Engineer: This site on small ribosomal subunit protein bS6, from unclassified Nitrospinota, mixes exposed hydrophobic side chains with acidic and basic ones. How can a nanobody cover the greasy surface while giving the charges suitable partners?

The target sequence is MRPYESIFVLKPDLDEKKVDGQIEKVKEFIEKNGGKVITLEKWGKKKLAYIVKKNRFGIYVFIHFESEPALISNLQRNYKLNEDIIRYMTVLYKESAKKAAPEERASSGLQNAEGVTEAEDDMIEGAL

The starting nanobody is QVQLVESGGGLVQPGGRLRLSCAASGFNIGRSLIQWYRQSPGTERELVAAIAWSIGMPDYGDSVKGRFTISRDNAKTTVYLEMNSLKPEDTATYYCSASTASGTYWGRGTQVTVSS

Co-folded model of the target and the binder:
Amino acid sequence: MRPYESIFVLKPDLDEKKVDGQIEKVKEFIEKNGGKVITLEKWGKKKLAYIVKKNRFGIYVFIHFESEPALISNLQRNYKLNEDIIRYMTVLYKESAKKAAPEERASSGLQNAEGVTEAEDDMIEGAL
Amino acid sequence: QVQLVESGGGLVQPGGRLRLSCAASGFNIGRSLIQWYRQSPGTERELVAAIAWSIGMPDYGDSVKGRFTISRDNAKTTVYLEMNSLKPEDTATYYCSASTASGTYWGRGTQVTVSS
């Protein structure tokens, strides 16, 4: 079991009930696939630095969980197939290895729900 | 007590560079989305750059992409905005914000003036 952190961004037009429903779907997916959710936080509706799937805003949800590495590709696919998730990123949590500067990783790109290649390794694209 | 304190603004000539700092205290910065905004008089605030502290995921507005870099110092709970190749249109008050589970917090801003 390794610690991971993930952000998924929901369409800005979802009401609170739908947001909570999407959050529960993600939690259930992780837990049913052998993961353990440690912390989940709603960060709220935020402006995006660029337009994503015709949205200027997105609802940010942060999740810290533990799982086997094999879950990560399945989680990323689950995000990709979800019409309400417009952007997502998952990284291995290494407190002592946090980057001091945002640099793009050579092997991965930032993922959006449409037209984005899945990125998976012990360091899912996190050049943010 | 949540605090965000921007610094590093000033007067600089076109083509110059500045490094803005946003010192954060009173919340878990590892569980936050940090954003830099800027605003000139008579305009709407423009989102310039963003980073989720522990995950990374830096994003930049089109007007600054390639010239600005957002980064952080693990030891100091500080987010930086490195601004290169500055232009007169970059003149603005720059604000740091932090979005957390408990809310969104703002700093007071720091002035950047780019003029010949």
């Amino acid at each position: 079991m390794r610690p991971y952190e993930s952000i998924f961004v929901l369409k800005p037009d979802l009401d609170e009930k739908k947001v909570d429903g999407q959050i529960e779907k993600v939690k259930e997916f992780i837990e049913k696939n052998g993961g353990k959710v440690i912390t989940l936080e709603k960060w709220g509706k935020k402006k995006l630095a660029y337009i994503v799937k015709k949205n200027r805003f997105g609802i940010y949800v942060f999740i810290h969980f533990e799982s086997e590495p094999a879950l990560i590709s399945n989680l990323q696919r689950n995000y990709k197939l979800n019409e309400d998730i417009i952007r997502y990123m998952t990284v291995l949590y290494k407190e002592s290895a946090k980057k001091a500067a945002p640099e793009e990783r050579a092997s991965s790109g930032l993922q959006n729900a449409e037209g984005v290649t899945e990125a998976e390794d012990d360091m899912i694209e996190g050049a943010l | 007590q949540v605090q965000l304190v921007e610094s590093g603004g000033g007067l600089v000539q076109p083509g110059g560079r500045l490094r803005l700092s946003c010192a954060a205290s009173g919340f878990n910065i590892g569980r936050s989305l940090i954003q830099w905004y800027r605003q000139s008089p008579g305009t709407e605030r423009e989102l310039v750059a963003a980073i989720a502290w522990s995950i990374g995921m830096p994003d930049y507005g089109d007007s600054v992409k390639g010239r600005f870099t957002i980064s952080r110092d693990n030891a100091k709970t500080t987010v930086y905005l490195e601004m290169n190749s500055l232009k007169p249109e970059d003149t603005a008050t720059y604000y740091c914000s932090a979005s957390t589970a408990s809310g969104t917090y703002w700093g007071r801003g720091t002035q950047v003036t780019v003029s010949s």

Analyst: Every structure and binding outcome here comes from computation, with nothing measured. Numbering is sequential along each chain. The binder starts with L33 and I55 against hydrophobic surface, while its R31 and D59 form salt bridges with target E41 and R87, respectively.

Engineer: What does R31T do in the binder's CDR1?

Analyst: It is predicted to impair binding severely. The arginine lies against target T39, E41 and F62, pairs with E41's charge and hydrogen-bonds to H64. The variant has no reliable pose, probably because threonine supplies neither the reach nor the charge.

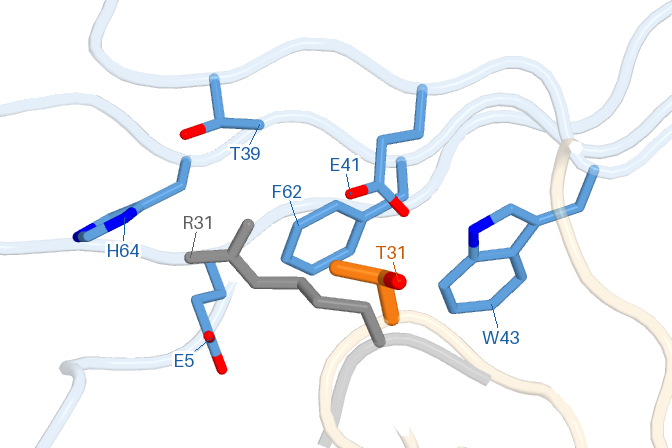
R31T overlaid on the earlier pose near target E41, F62 and H64, with the old side chain gray, the new one orange and target residues blue. In every panel, a dashed line is a polar contact in that particular model; the text counts only contacts that most of the models share.

Engineer: How about L33Y+S54R, in CDR1 and CDR2?

Analyst: The pair underperforms in silico. Binder L33 nestles against target W43, K46 and Y60, and S54 hydrogen-bonds to target E5. The variant cannot be placed with confidence. Added bulk may be the trouble, but either edit could be responsible.

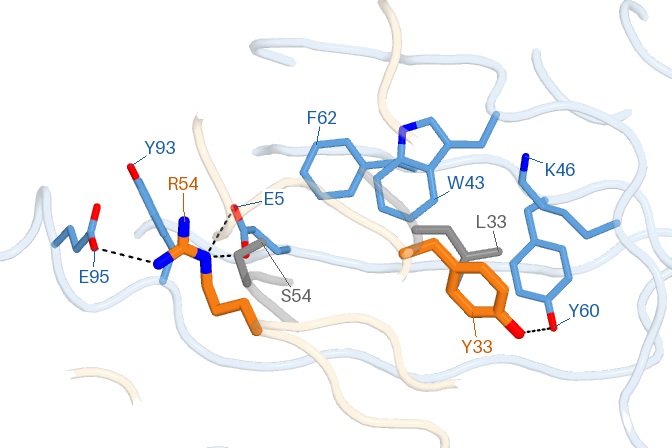
L33Y+S54R with target E5, W43, K46 and Y60.

Engineer: And S102Y+T104D in CDR3?

Analyst: This step is expected to hurt. Binder S102 has no consistent partner, while T104 hydrogen-bonds to target K46. Aspartate might seem a natural match for that lysine, but no dependable pose emerges, and its effect cannot be separated from the tyrosine's.

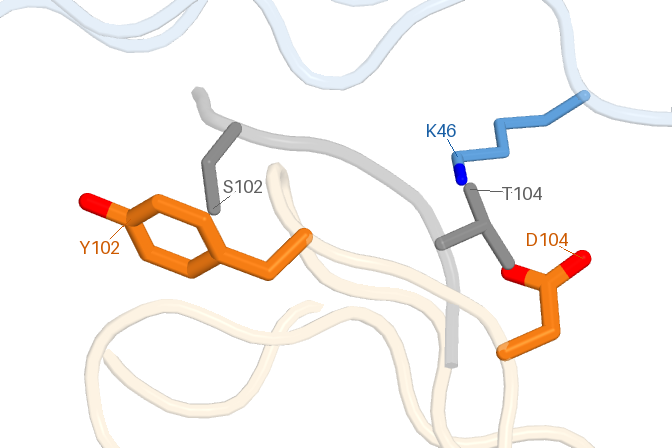
S102Y+T104D with target K46.

Engineer: What follows from S32N+G56F, in CDR1 and CDR2?

Analyst: They are predicted to destabilize the complex greatly. Binder S32 only grazes target W43, and G56 makes no lasting contact. With the variant's placement uncertain, contacts explain little, though larger residues could distort either loop.

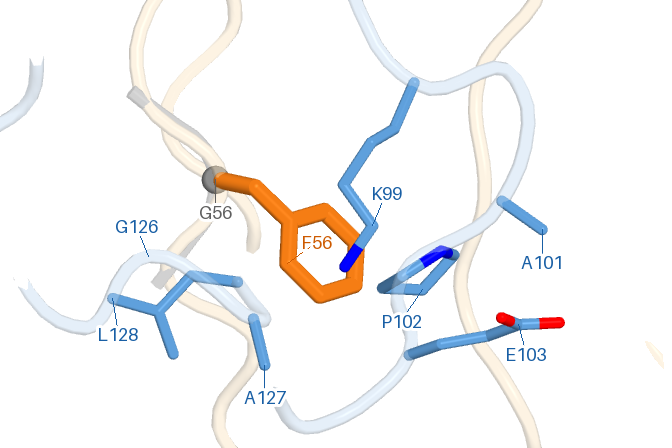
G56F overlaid on the earlier pose, with target residues including K99, P102 and E103.

Engineer: What about G30H in CDR1?

Analyst: It is predicted to improve binding and becomes the running best. The glycine has no steady partner, whereas histidine rests against target K98. The pose shifts, and binder R31 stops packing on target T39. The ring may help by adding contact surface at the edge of the site.

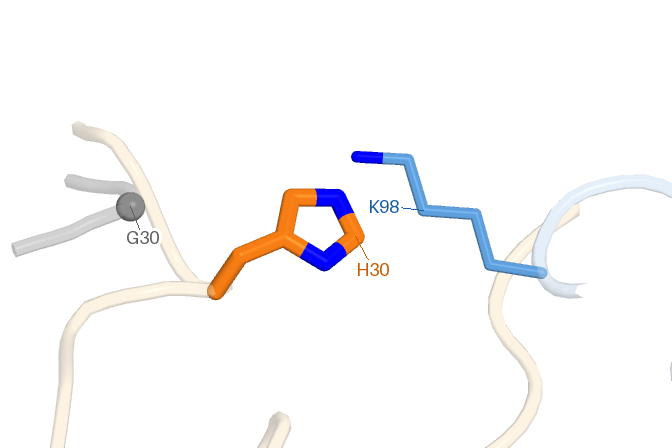
G30H with target K98.

Engineer: With H30 in place, what does P58I do in CDR2?

Analyst: It outperforms the running best in silico and is carried forward. Proline makes no regular contact, and isoleucine merely brushes target R87. As the pose shifts, though, binder M57 gains target Y60, and binder D59 gains a hydrogen bond to target Y50 while leaving A49. Removing proline's backbone constraint may let its neighbours settle better.

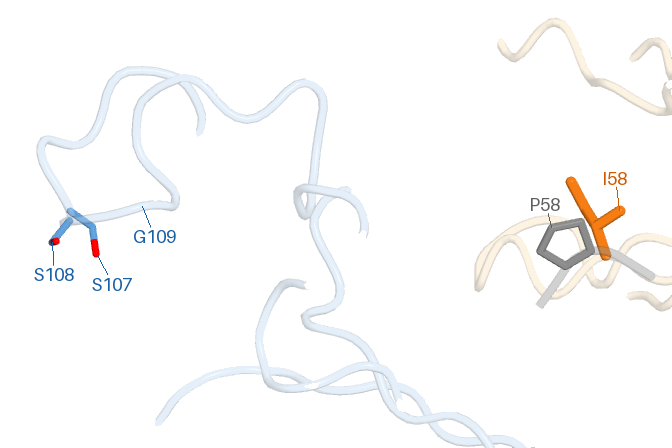
P58I with target S107, S108 and G109.

Engineer: What happens with S54A alone?

Analyst: It is expected to hurt. Serine's hydrogen bond to target E5 gives way to faint contacts with E5, F62 and V91, and binder I55 loses target F62. Binder H30 picks up target Y93 and a hydrogen bond to E5, but that apparently does not compensate.

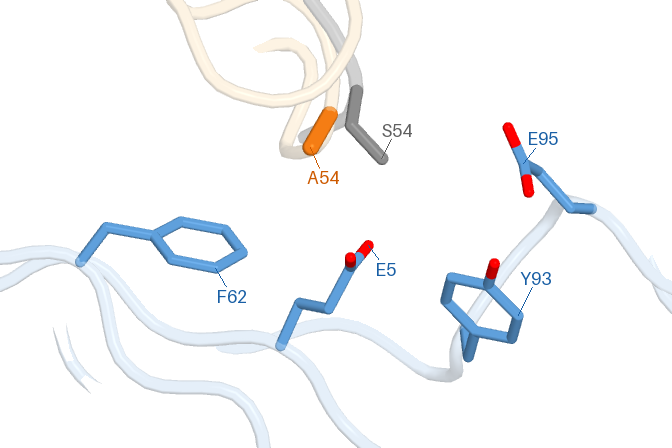
S54A with target E5, F62 and Y93.

Engineer: And S54L+M57Q, both in CDR2?

Analyst: This combination underperforms badly in silico, with no trustworthy pose. Leucine cannot keep serine's bond to target E5, and polar glutamine replaces a methionine lying across target I7, Y60, R87 and M89. Either loss could matter.

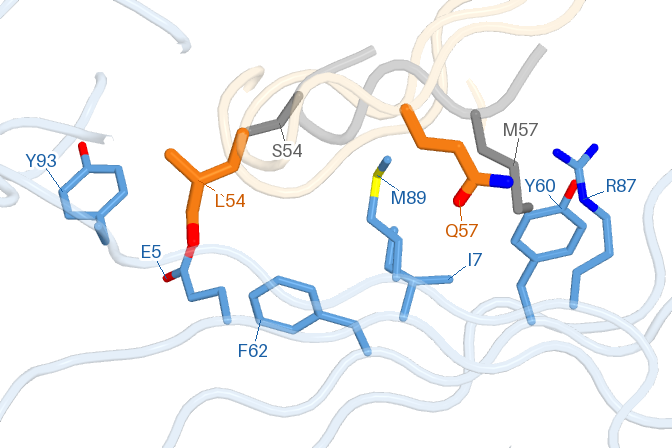
S54L+M57Q with target E5, I7, Y60, R87 and M89.

Engineer: How does A52L+A101E fare, in CDR2 and CDR3?

Analyst: It is predicted to impair binding sharply. Binder A52 lightly touches target I7 and W43, while binder A101 sits against target E41. No convincing pose is found. Glutamate could repel E41, or leucine could crowd W43, and this step cannot distinguish the two.

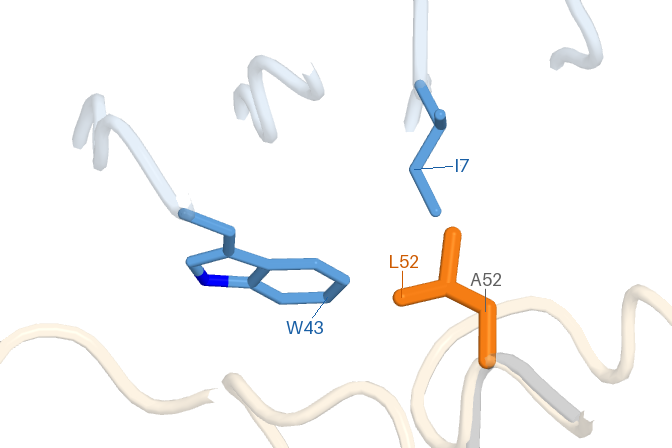
A52L overlaid on the earlier pose near target I7 and W43.

Engineer: What about R31E+T100S, in CDR1 and CDR3?

Analyst: These edits are predicted to destabilize the complex. Binder R31's contacts with target E41, F62 and H64 vanish, and the nanobody adopts another pose where E31 just skims target M89. Binder T100 grazes target K42 and W43, whereas S100 makes a backbone-to-backbone hydrogen bond with target L92. Reversing the charge facing E41 is a plausible cause, though the edits are not separated.

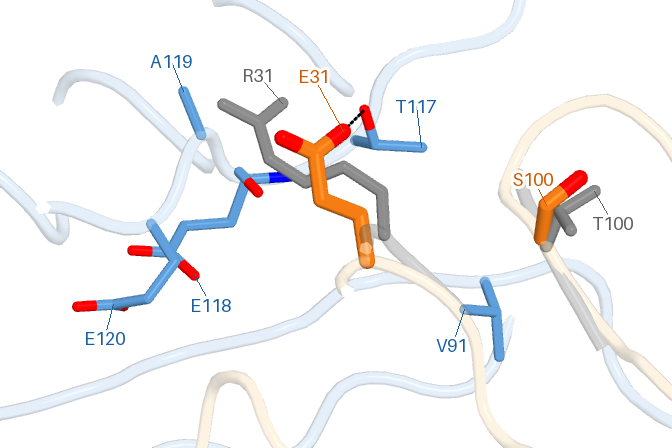
R31E+T100S with the old binder overlaid on the new pose, showing target V91 and T117 through E120.

Engineer: What does S32A do in CDR1?

Analyst: It underperforms in silico. Both side chains make only glancing contact with target W43, but the pose shifts and binder R31 loses its hydrogen bond to target H64. The serine may help position its neighbour.

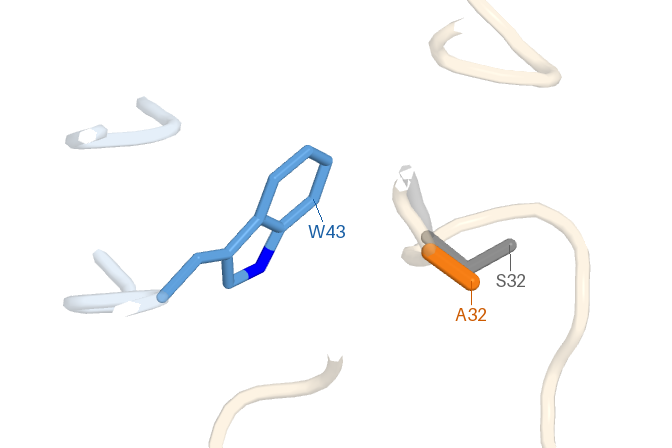
S32A with target W43.

Engineer: And L33R in the same loop?

Analyst: It is expected to hurt a great deal. Leucine's packing on target W43, K46 and Y60 disappears. In a different pose, arginine forms a salt bridge with target E5 and lies against M89. The original patch seems to suit a compact hydrophobic residue, especially with K46 there to repel a positive charge.

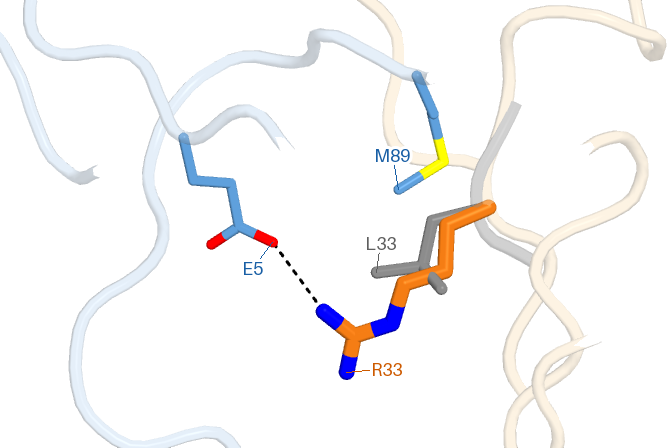
L33R with the old binder overlaid on the new pose, showing target E5 and M89.

Engineer: What comes of I29V+A52V, in CDR1 and CDR2?

Analyst: The pair is predicted to stabilize the complex and becomes the running best. Binder position 29 has no steady contact either way. At 52, alanine's light touch on target I7 and W43 becomes valine's firm packing on W43, although binder M57 loses target Y60. Valine may fill a gap too small for leucine, but neither appears as a lone edit, so the credit stays shared.

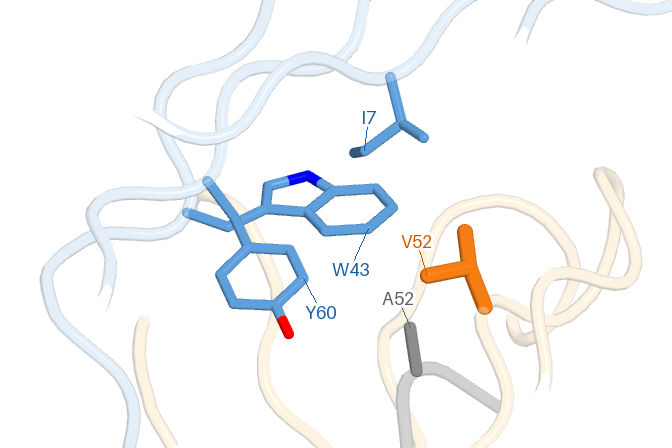
A52V with target I7, W43 and Y60.

Engineer: How about L33W+I55A, in CDR1 and CDR2?

Analyst: A large impairment of binding is predicted, and the pose is unresolved. Tryptophan may overfill binder L33's place by target W43, K46 and Y60. Alanine removes most of a side chain spanning target E5, S6, I7, F62, M89 and V91. Their separate costs are unknown.

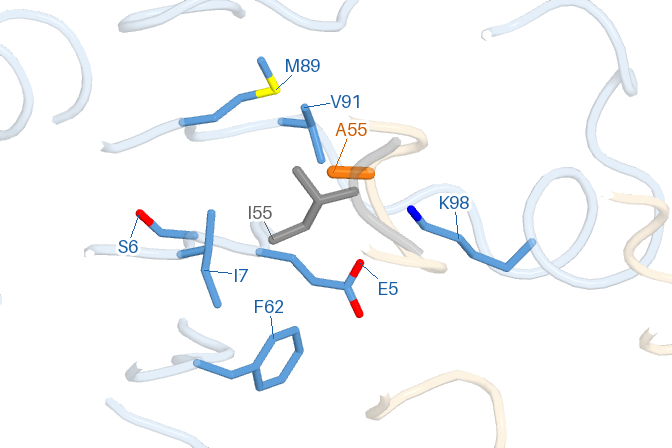
I55A overlaid on the earlier pose, with target residues including I7, F62, M89 and V91.

Engineer: What does S54Y do in CDR2?

Analyst: It performs about the same in silico, so the running best keeps serine. Tyrosine trades the hydrogen bond to target E5 for packing on E5, V91, Y93 and A97, plus a hydrogen bond to K94's backbone. The pose shifts, and binder R31 stops packing on target E41. Gains and losses appear to cancel, so size alone does not govern this position.

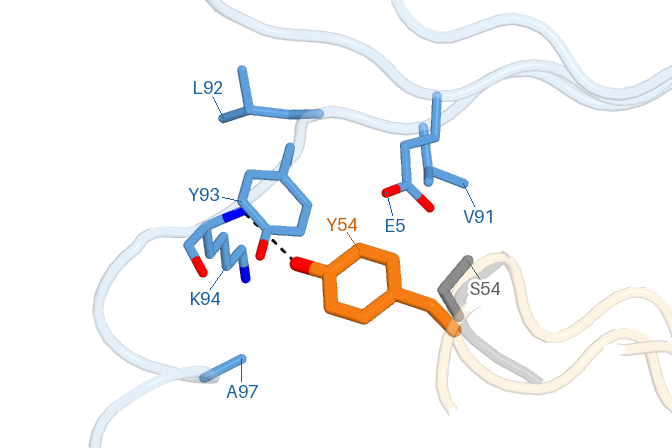
S54Y with the old binder overlaid on the new pose, showing target E5, V91, Y93, K94 and A97.

Engineer: Which design comes out best overall?

Analyst: The one carrying I29V+G30H+A52V+P58I, which far outperforms the start in silico and has a confidently modelled interface. In that model, binder I58 rests on target A106, and framework N74, rather than H30, contacts target K98.

Its sequence is QVQLVESGGGLVQPGGRLRLSCAASGFNVHRSLIQWYRQSPGTERELVAAIVWSIGMIDYGDSVKGRFTISRDNAKTTVYLEMNSLKPEDTATYYCSASTASGTYWGRGTQVTVSS

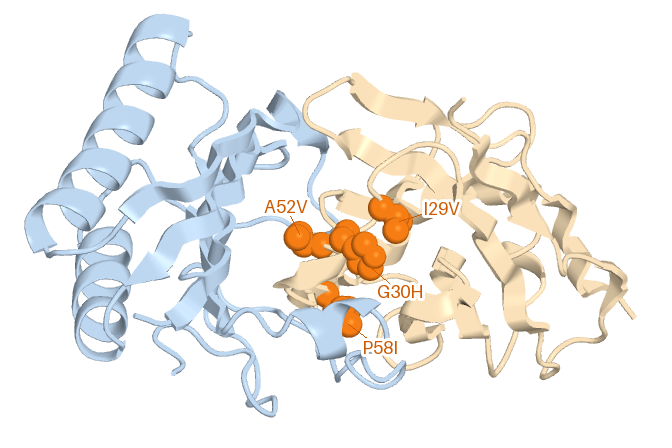
The whole final complex, with the target pale blue, the binder pale orange and side chains that differ from the start as orange spheres.

Engineer: So what does this target want from a binder?

Analyst: The predictions favor a fitted hydrophobic centre, with binder L33 and V52 against target W43, and binder I55 and M57 over target I7 and M89. Around it, they favor arginine at binder 31 for target E41 and H64, serine at 32 beside it, and a hydroxyl-bearing serine or tyrosine at 54 near target E5. Histidine at 30 and isoleucine at 58 are preferred to glycine and proline.

The modelled rim also holds binder D59 to target R87, binder S99 and T104 to target K46, and binder Q35 and L47 to target K47, though none is probed alone.

The predictions argue against replacing binder R31, putting arginine at 33, or trimming 32 or 54 to alanine. More tentatively, since the evidence comes from paired edits, they disfavor aromatics at 33, a smaller residue at 55, a polar one at 57 and an acid facing target E41.